# A nanobody against a VapC family toxin

The target was a type II toxin-antitoxin system VapC family toxin from Algoriphagus.

Target sequence: MRIFFDVNTILDFFLERSPNQSVVNSLFEKLDQGKITGFITISVIQTCSYYLAQAKGTQVTKEIVGIICRKFQLIEGTKMDVMSAVESSHDDIEDAIHFFTCLSNGIQ

Starting nanobody, numbered sequentially along the chain: EVQLVESGGGLVQAGGSLRLSCAASGRIPSGYSIGWFRQAPGKERTFVARIRWSDGDTYYADSVKGRFTISRDNAKNTVYLQMNSLKPEDTAIYYCAAGILYRGAGLIDYWGQGTQVTVSS

Modelled complex:
């Protein structure tokens, strides 16, 4: 199963901040077991790094980013993905860009 | 880079005890935990226990609470799993692991080779 991980999912796990923490923890367990393939963008990494550094400090953040990069597949969007997002009816441009980036990389 | 070497496995009678050791070589990142997973024949590898390197915080699977104790010796860069009141269902290959773990879930960077524990009835 191929799953894109957004900022909130990453932060919910590492900051233990979800009302449904057991669901988030199960998702990461499945990723580590190889039952799912996790996908992430550099923009998600950059945003997560900002919030993680404030909560956990720079050194722990580097450790988290390192293990994320080793465990996740990196995907990137193109200009076409951004333009598709602009032309869509989505109200949230960030979510729309992630959606079209995933679509062009064969991820649901 | 961290290398993990397990020792202390063996054959033991039900109700008996064993102590597993995991010697780590290299620098363990401060946010990492060292823990134990086990894999019974024909089953998936499952979480047993972990200890966070920075502060010694521990967490145990429900199936081993009260019977197993995880501890560390920072001077020897070693983690121990004391296993008491062993049952035949504890029979498995036990793997030491290092990574970022919350409540037994997380991302594992480094695995040991495993040590066999066999509990006879």
């Amino acid at each position: 199963m191929r799953i894109f991980f957004d900022v909130n999912t990453i932060l919910d796990f590492f900051l233990e901040r979800s009302p449904n923490q057991s669901v988030v923890n199960s998702l990461f367990e499945k990723l580590d077991q190889g039952k799912i393939t996790g996908f992430i963008t550099i923009s998600v990494i950059q945003t997560c790094s900002y919030y993680l550094a404030q909560a956990k400090g720079t050194q722990v953040t580097k450790e988290i980013v390192g293990i994320i990069c080793r465990k996740f597949q990196l995907i990137e969007g193109t200009k076409m993905d951004v333009m598709s997002a602009v032309e869509s009816s989505h109200d949230d441009i960030e979510d729309a860009i992630h959606f079209f980036t995933c679509l062009s990389n064969g991820i649901q | 880079e961290v290398q993990l070497v397990e020792s202390g496995g063996g054959l033991v009678q039900a109700g008996g005890s064993l102590r597993l050791s995991c010697a780590a070589s290299g620098r363990i990142p401060s946010g990492y935990s060292i823990g134990w997973f086990r894999q019974a024949p024909g089953k998936e590898r499952t979480f047993v226990a972990r200890i966070r390197w920075s502060d010694g915080d521990t967490y145990y699977a429900d199936s081993v609470k009260g019977r197993f104790t995880i501890s560390r010796d920072n001077a020897k860069n070693t983690v121990y799993l004391q296993m008491n009141s062993l049952k035949p269902e504890d029979t498995a290959i036990y793997y030491c692991a290092a990574g970022i773990l919350y409540r037994g879930a997380g991302l594992i960077d480094y695995w040991g080779q495993g040590t066999q524990v066999t509990v006879s009835s």

The structures, and whether each change helped or hurt binding, were computed predictions that no measurement checked.

## The CDR1 and CDR3 loops

The first mutant combined S30->N in the binder's CDR1 with R103->K and G106->A in CDR3. The backbone of S30 had hydrogen-bonded to target E63. R103 had only brushed target E16, Q21 and N25, and G106 had grazed target F13, F28 and D32. Predicted affinity fell, so the starting design remained the running best.

N30 kept the backbone bond, and K103 made one to target N25. Neighbouring contacts shifted too: binder I100 traded target I64 for I67, and binder L107 traded target K71 for F13. CDR3 may have settled less comfortably, though no single mutation could be blamed.

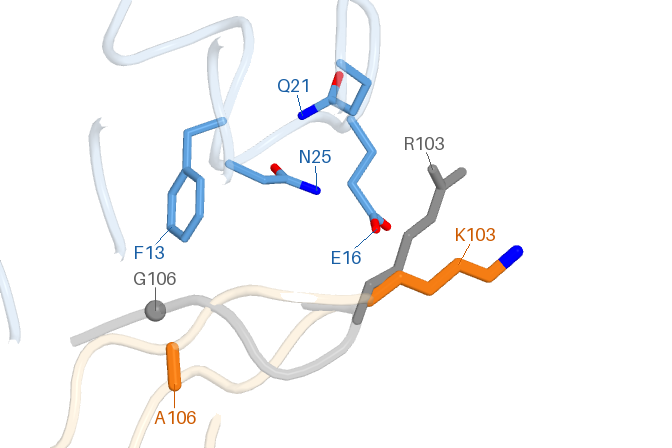
R103->K and G106->A near target F13, E16, Q21 and N25, with old side chains in gray, new ones in orange and target residues in blue. Throughout, dashed lines are the polar contacts of just the one model drawn; a bond that most other predictions lack is treated as absent in the text.

Next came P29->I, replacing a CDR1 proline that had rested against target E63. The modelled interaction got much weaker, and the nanobody could no longer be placed reliably. A bulky, beta-branched side chain may have distorted this part of the loop.

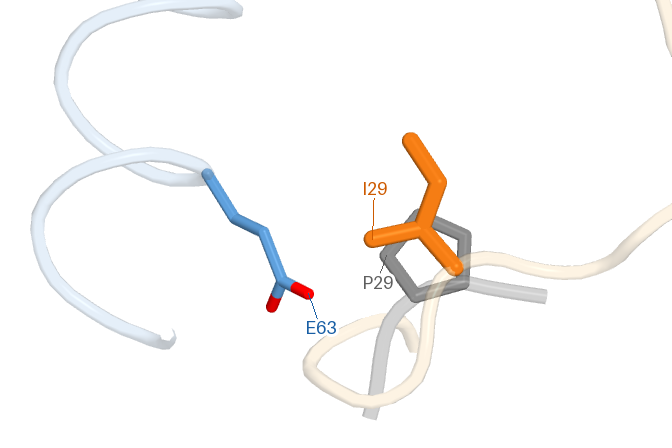
P29->I beside target E63.

I108->Y changed a CDR3 residue that had leaned on target D32 while its backbone hydrogen-bonded to target D32 and K71. This mutant scored below the running best. Tyrosine kept all of those contacts, so they did not explain the loss.

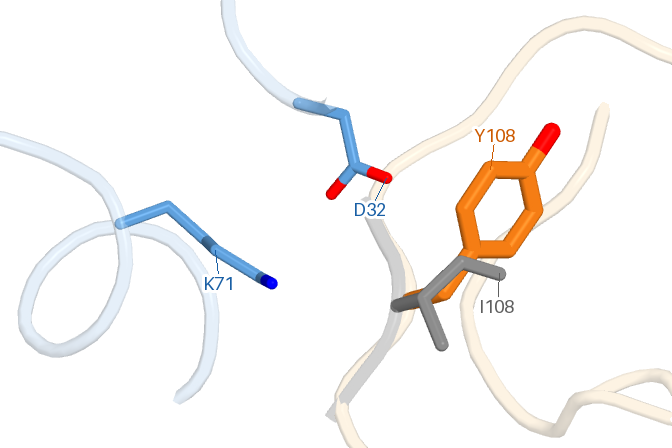
I108->Y with target D32 and K71.

Another mutant carried Y102->M, R103->D and L107->I, all in CDR3. Y102 had lain against target F13, F14 and E16, R103 had been only loosely engaged, and L107 had nestled among target F28, I67 and K71. The modelled interaction got weaker.

M102 and I107 kept the old partners, and I107 also reached target F14. D103, however, put a negative charge close to target E16. Repulsion between the two carboxylates was a plausible cause, although that mutation was never tried alone.

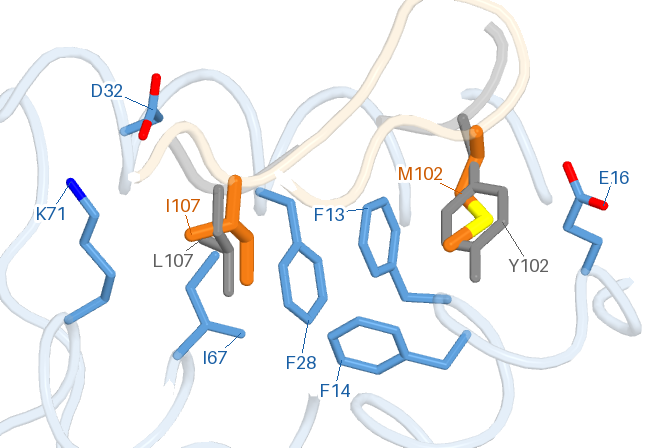
L107->I and Y102->M among target F13, F14, E16, F28, I67 and K71.

## Around target R70 and F14

Y32->N, L107->I and D109->Y were then tried together. In CDR1, Y32 had hydrogen-bonded to target R70. In CDR3, D109 had formed a salt bridge with that same arginine and, like L107, had touched target I67. Predicted affinity fell steeply, and no dependable pose emerged. Replacing both partners of the arginine probably cost a polar anchor, though the isoleucine could also have contributed.

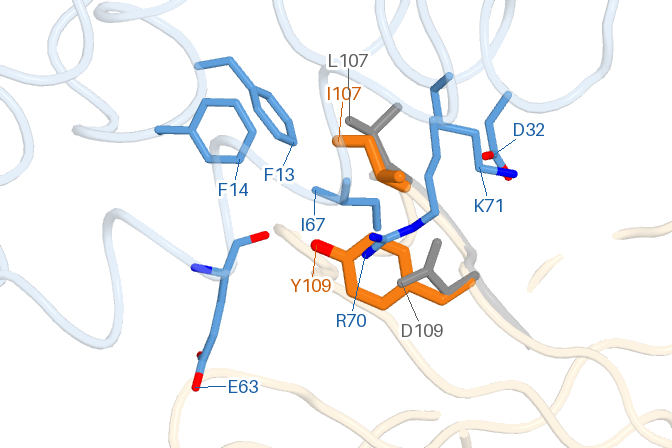
L107->I and D109->Y laid onto the earlier design's pose, near target I67, R70 and K71.

G99->E and Y102->D put two acids into CDR3, where G99 had grazed target I67 and Y102 had covered target F13, F14 and E16. The mutant scored far below the running best, with its position on the target uncertain. Carboxylates are costly to strip of water, so they probably suited this largely hydrophobic surface poorly, especially near target E16.

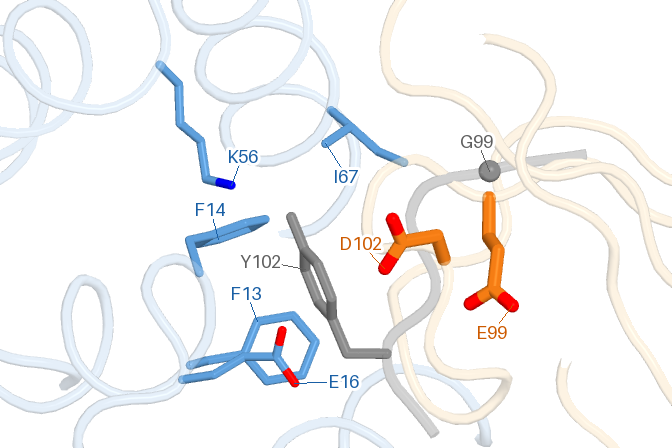
Y102->D and G99->E superimposed on the earlier design's pose, with target F13, F14, E16 and I67.

Then came S30->A, Y32->R and R103->M. Binder S30 and Y32 had hydrogen-bonded to target E63 and R70 respectively, while binder R103 had made only glancing contacts. The modelled interaction got far weaker, leaving no trustworthy structure to inspect. One possibility was that the new arginine repelled target R70.

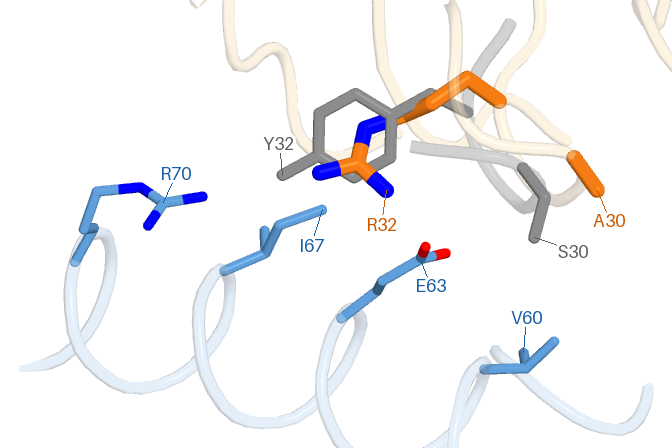
Y32->R and S30->A near target V60, E63, I67 and R70.

## The middle of CDR3 and its flanks

A105->G removed a single methyl group from a CDR3 residue that had touched target N25. Predicted affinity rose, and this mutant became the running best, carrying G105 forward.

The glycine had no stable contact with the target, and binder I108 stopped leaning on target D32. Binder Y102, however, gained a hydrogen bond to the backbone of target F14. Glycine allows backbone angles that alanine disfavors, so the benefit may have come from letting the loop seat its other residues better.

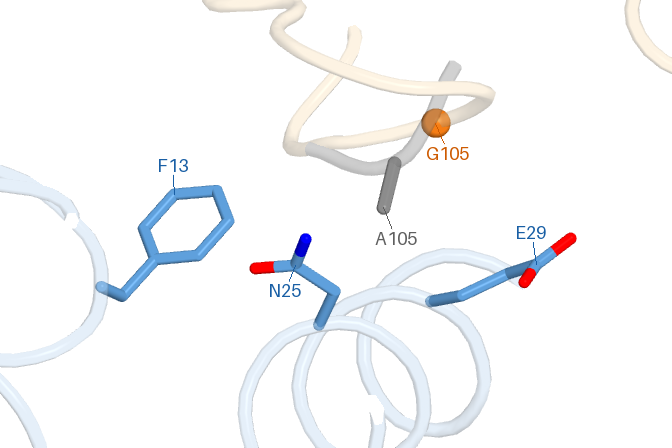
A105->G near target F13, N25 and E29.

On that background, G106->D was paired with D109->E. G106 had skimmed target F13, F28 and D32, and D109 had touched target I67 while pairing with target R70. Predicted affinity fell sharply.

E109 preserved the salt bridge and lay against both target residues, whereas D106 sat close to the negative charge of target D32. That repulsion looked the likelier problem, though a cost from the longer glutamate could not be excluded.

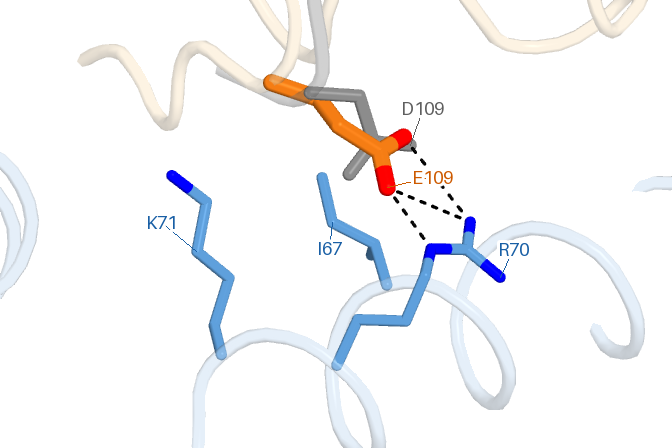
D109->E with target I67, R70 and K71.

P29->S and D109->Q altered the binder's proline beside target E63 and its aspartate opposite target R70. The result scored far below the running best.

S29 still met target E63, but the neutral Q109 made no salt bridge and hardly reached target I67 or R70. CDR1 also lost its hydrogen bonds from S30 to target E63 and from Y32 to target R70. The polar contacts of the two loops may have depended on each other, but either mutation could have disturbed them.

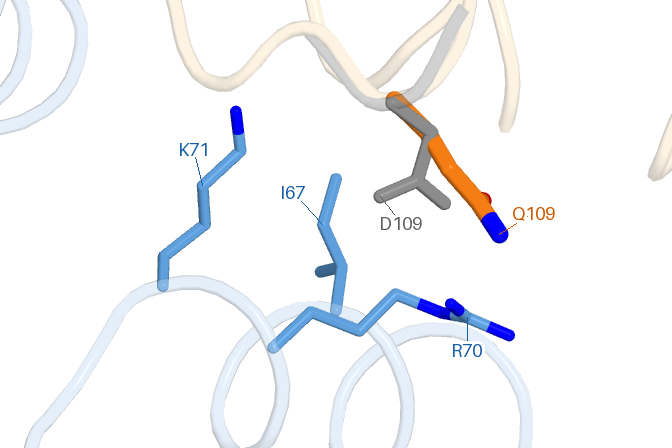
D109->Q with target I67, R70 and K71.

The following mutant joined G104->D to I108->P. G104 had lightly touched target E29, and the I108 backbone had bonded to target D32 and K71. The modelled interaction got much weaker, and no convincing pose was found. Proline lacks an amide hydrogen and restricts the backbone, so it may have disrupted those bonds. The aspartate may also have been repelled by target E29.

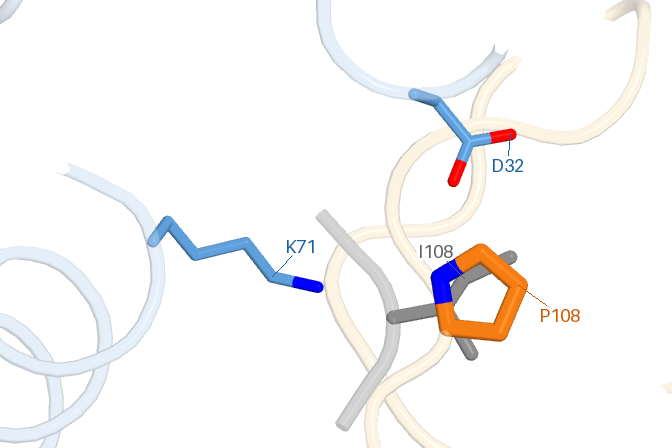
I108->P beside target D32 and K71.

## The target's phenylalanines and I67

Y102->V and L107->R changed the binder residues that had covered target F13 and F14 and target F28, I67 and K71, respectively. Y102 had also bonded to the target's backbone at F14. Predicted affinity fell a long way, and the binder's placement became unclear. Valine probably lacked the reach of tyrosine, while arginine would have brought a positive charge into a greasy site beside target K71.

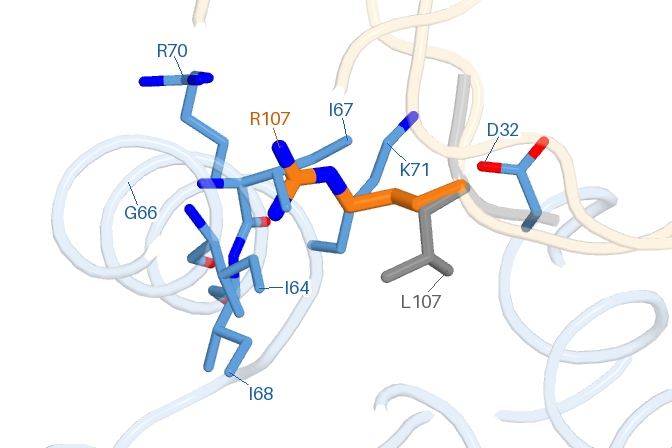
L107->R laid onto the earlier design's pose, near target D32, I67, R70 and K71.

S30->G, Y102->A and G106->A came next. In the running best, S30 had bonded to target E63 through both backbone and side chain. Y102 had spanned target F13, F14 and E16, and G106 had just reached target F13, F28 and D32. This mutant scored far below the running best.

G30 retained only the backbone bond, A106 remained a marginal contact, and A102 touched only target F13. Uncovering target F14 and E16 seemed a likely cost, though the other two mutations may have added to it.

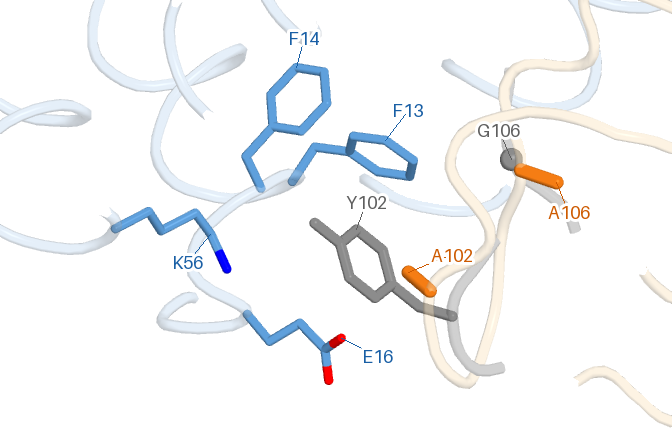
Y102->A and G106->A with target F13, F14, E16 and K56.

Another combination was Y32->E, G104->F and L107->V. It replaced the binder's tyrosine bonded to target R70, its glycine near target E29, and its leucine against target F28, I67 and K71. The modelled interaction got far weaker. Without a reliable pose, the effects of a lost aromatic ring, a bulkier loop and a shorter hydrophobic side chain could not be separated.

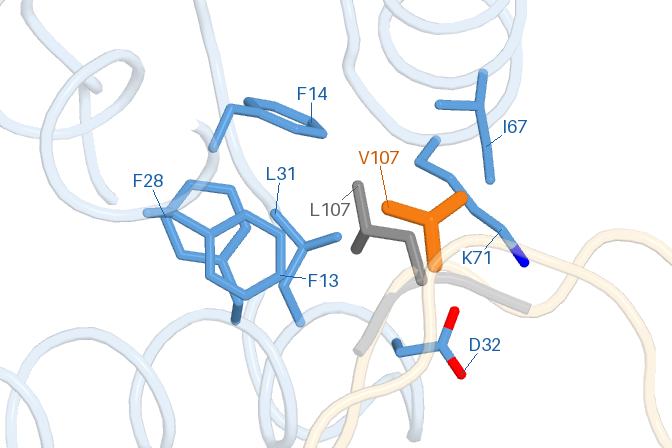
L107->V superimposed on the earlier design's pose, among target F28, L31, I67 and K71.

L107->V was then made alone, shortening the side chain that had reached target F28, I67 and K71. Predicted affinity fell heavily, again without a credible pose. This mutation was therefore enough by itself to cause a large loss. Valine is one carbon smaller than leucine and branches closer to the backbone, so it probably could not fill the same space.

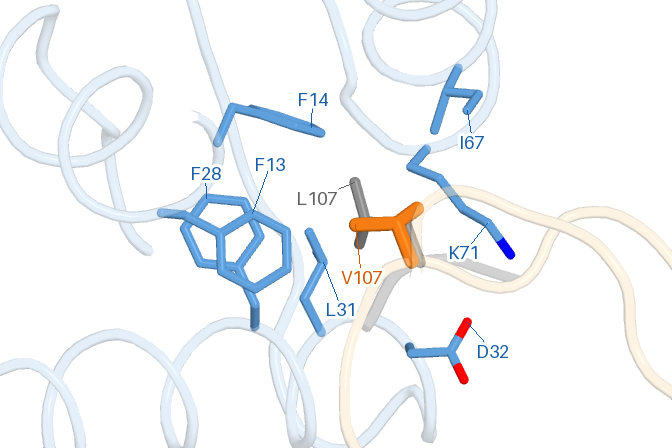
L107->V among target F13, F14, F28, L31, I67 and K71.

G99->L and G106->S gave side chains to two CDR3 glycines, the first of which had brushed target I67 and the second target F13, F28 and D32. The pair scored far below the running best, and the complex could not be modelled with confidence. One or both positions may have needed glycine's small size or backbone freedom.

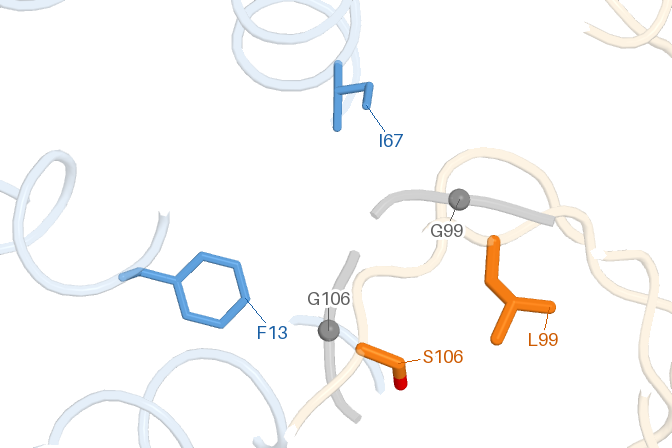
G106->S and G99->L near target F13 and I67.

L107->F offered an aromatic ring in place of the leucine lodged against target F28, I67 and K71. The modelled interaction got much weaker, and no well-defined pose remained. With both a smaller and a larger hydrophobic residue losing as single mutations, this site appeared to select for shape as well as greasiness.

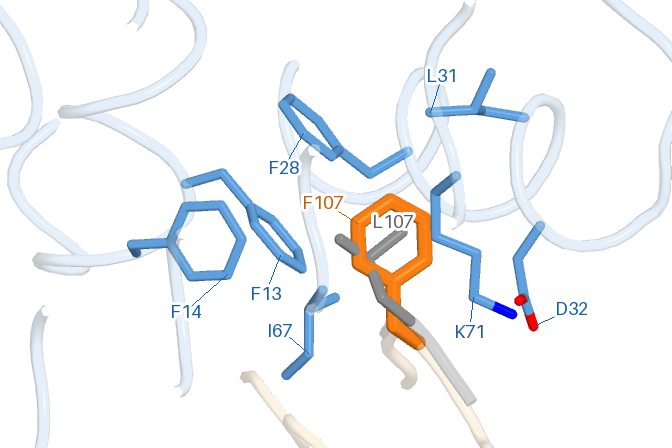
L107->F among target F13, F14, F28, L31, I67 and K71.

## Beside target E16, D32 and E63

Y102->M returned, this time with I108->T. Y102 had rested on target F13, F14 and E16 and bonded to the F14 backbone, while I108 had held target D32 and K71 through its own backbone. Predicted affinity rose, and both mutations joined G105 in the running best.

M102 covered the same three target residues without the hydrogen bond. T108 kept the backbone bonds, settled against target D32 and added a side-chain hydrogen bond to it, although binder S30 lost its side-chain bond to target E63. A hydroxyl plausibly suited the aspartate better than a hydrocarbon had, and flexible methionine often fits well against aromatic rings. Neither mutation could take sole credit, but the earlier loss with Y102->M now seemed more likely to have come from its companions.

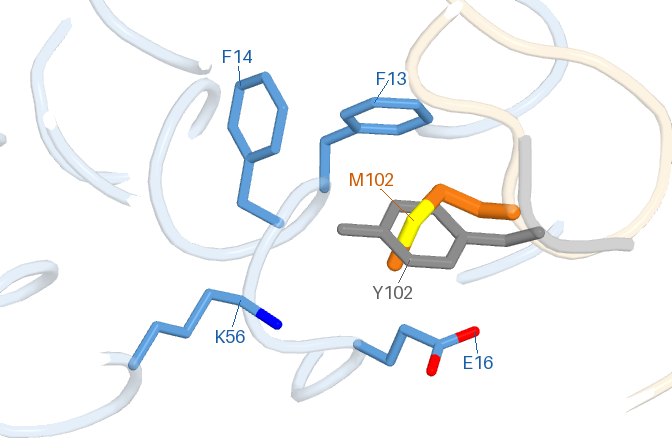
Y102->M with target F13, F14, E16 and K56.

P29->G and S30->L in CDR1 were combined with L101->F in CDR3. P29 had pressed against target E63, S30 had bonded to it through the backbone, and L101 had made no lasting target contact. The mutant scored above the running best and replaced it.

G29 scarcely touched target E63, but L30 kept the backbone bond and reached target Q59 and V60. F101 had no steady partner on the target. Binder Y32 now lay against target E63, and in the framework E44 added close contact with target K35 while the R45 backbone bonded to target Q33. Leucine's added nonpolar contact, perhaps helped by a flexible neighbour, was a reasonable explanation, though the three mutations were not separated.

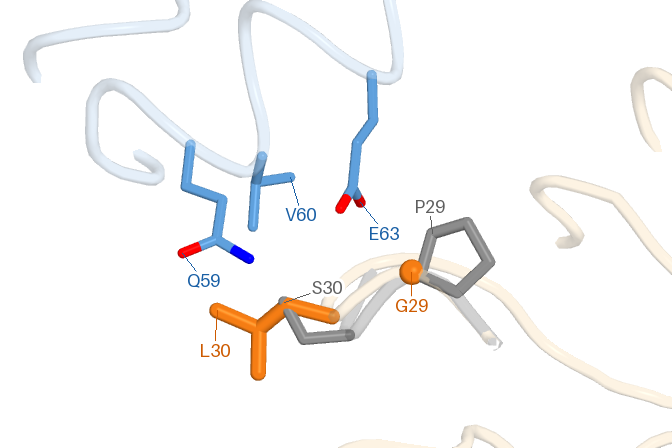
S30->L and P29->G beside target Q59, V60 and E63.

## The whole interface

That mutant was the overall best. It carried P29->G, S30->L, L101->F, Y102->M, A105->G and I108->T, and it scored far above the starting design, with a confidently predicted interface.

Final sequence: EVQLVESGGGLVQAGGSLRLSCAASGRIGLGYSIGWFRQAPGKERTFVARIRWSDGDTYYADSVKGRFTISRDNAKNTVYLQMNSLKPEDTAIYYCAAGIFMRGGGLTDYWGQGTQVTVSS

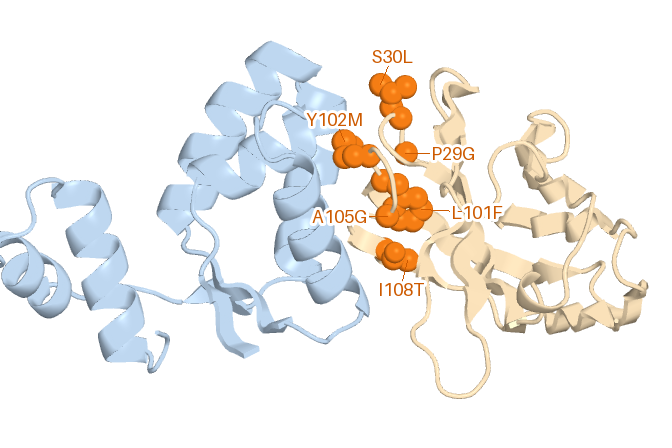
The whole final complex, with the target in pale blue, the binder in pale orange and side chains that differ from the start as orange spheres.

So what did this target want from a binder? The predictions favored a hydrophobic centre supplied by CDR3. Binder I100 lay against target F14, I64 and I67, and a long side chain at 102, methionine or tyrosine, covered target F13 and F14. The clearest preference was for leucine at 107, which in the final model met target F28, I67, K71 and F72.

Around that centre, they favored complementary polar groups: binder Y32 and D109 at target R70, and a threonine at 108 beside target D32. The final model also paired binder R103 with target E16 and binder E44 with target K35. Backbone bonds ran from binder positions 30 and 31 to target E63, and from 108 to target D32 and K71. Glycine was favored at binder position 105, and glycine at 29 with leucine at 30 did well as part of a combination.

The predictions argued most directly against isoleucine at binder position 29, valine or phenylalanine at 107, and tyrosine at 108. On the less certain evidence of combined mutations, they also disfavored replacing the binder's glycines at 99, 104 and 106, shortening 102, putting proline at 108, removing the charge at 109, and placing acids beside target E16 or D32.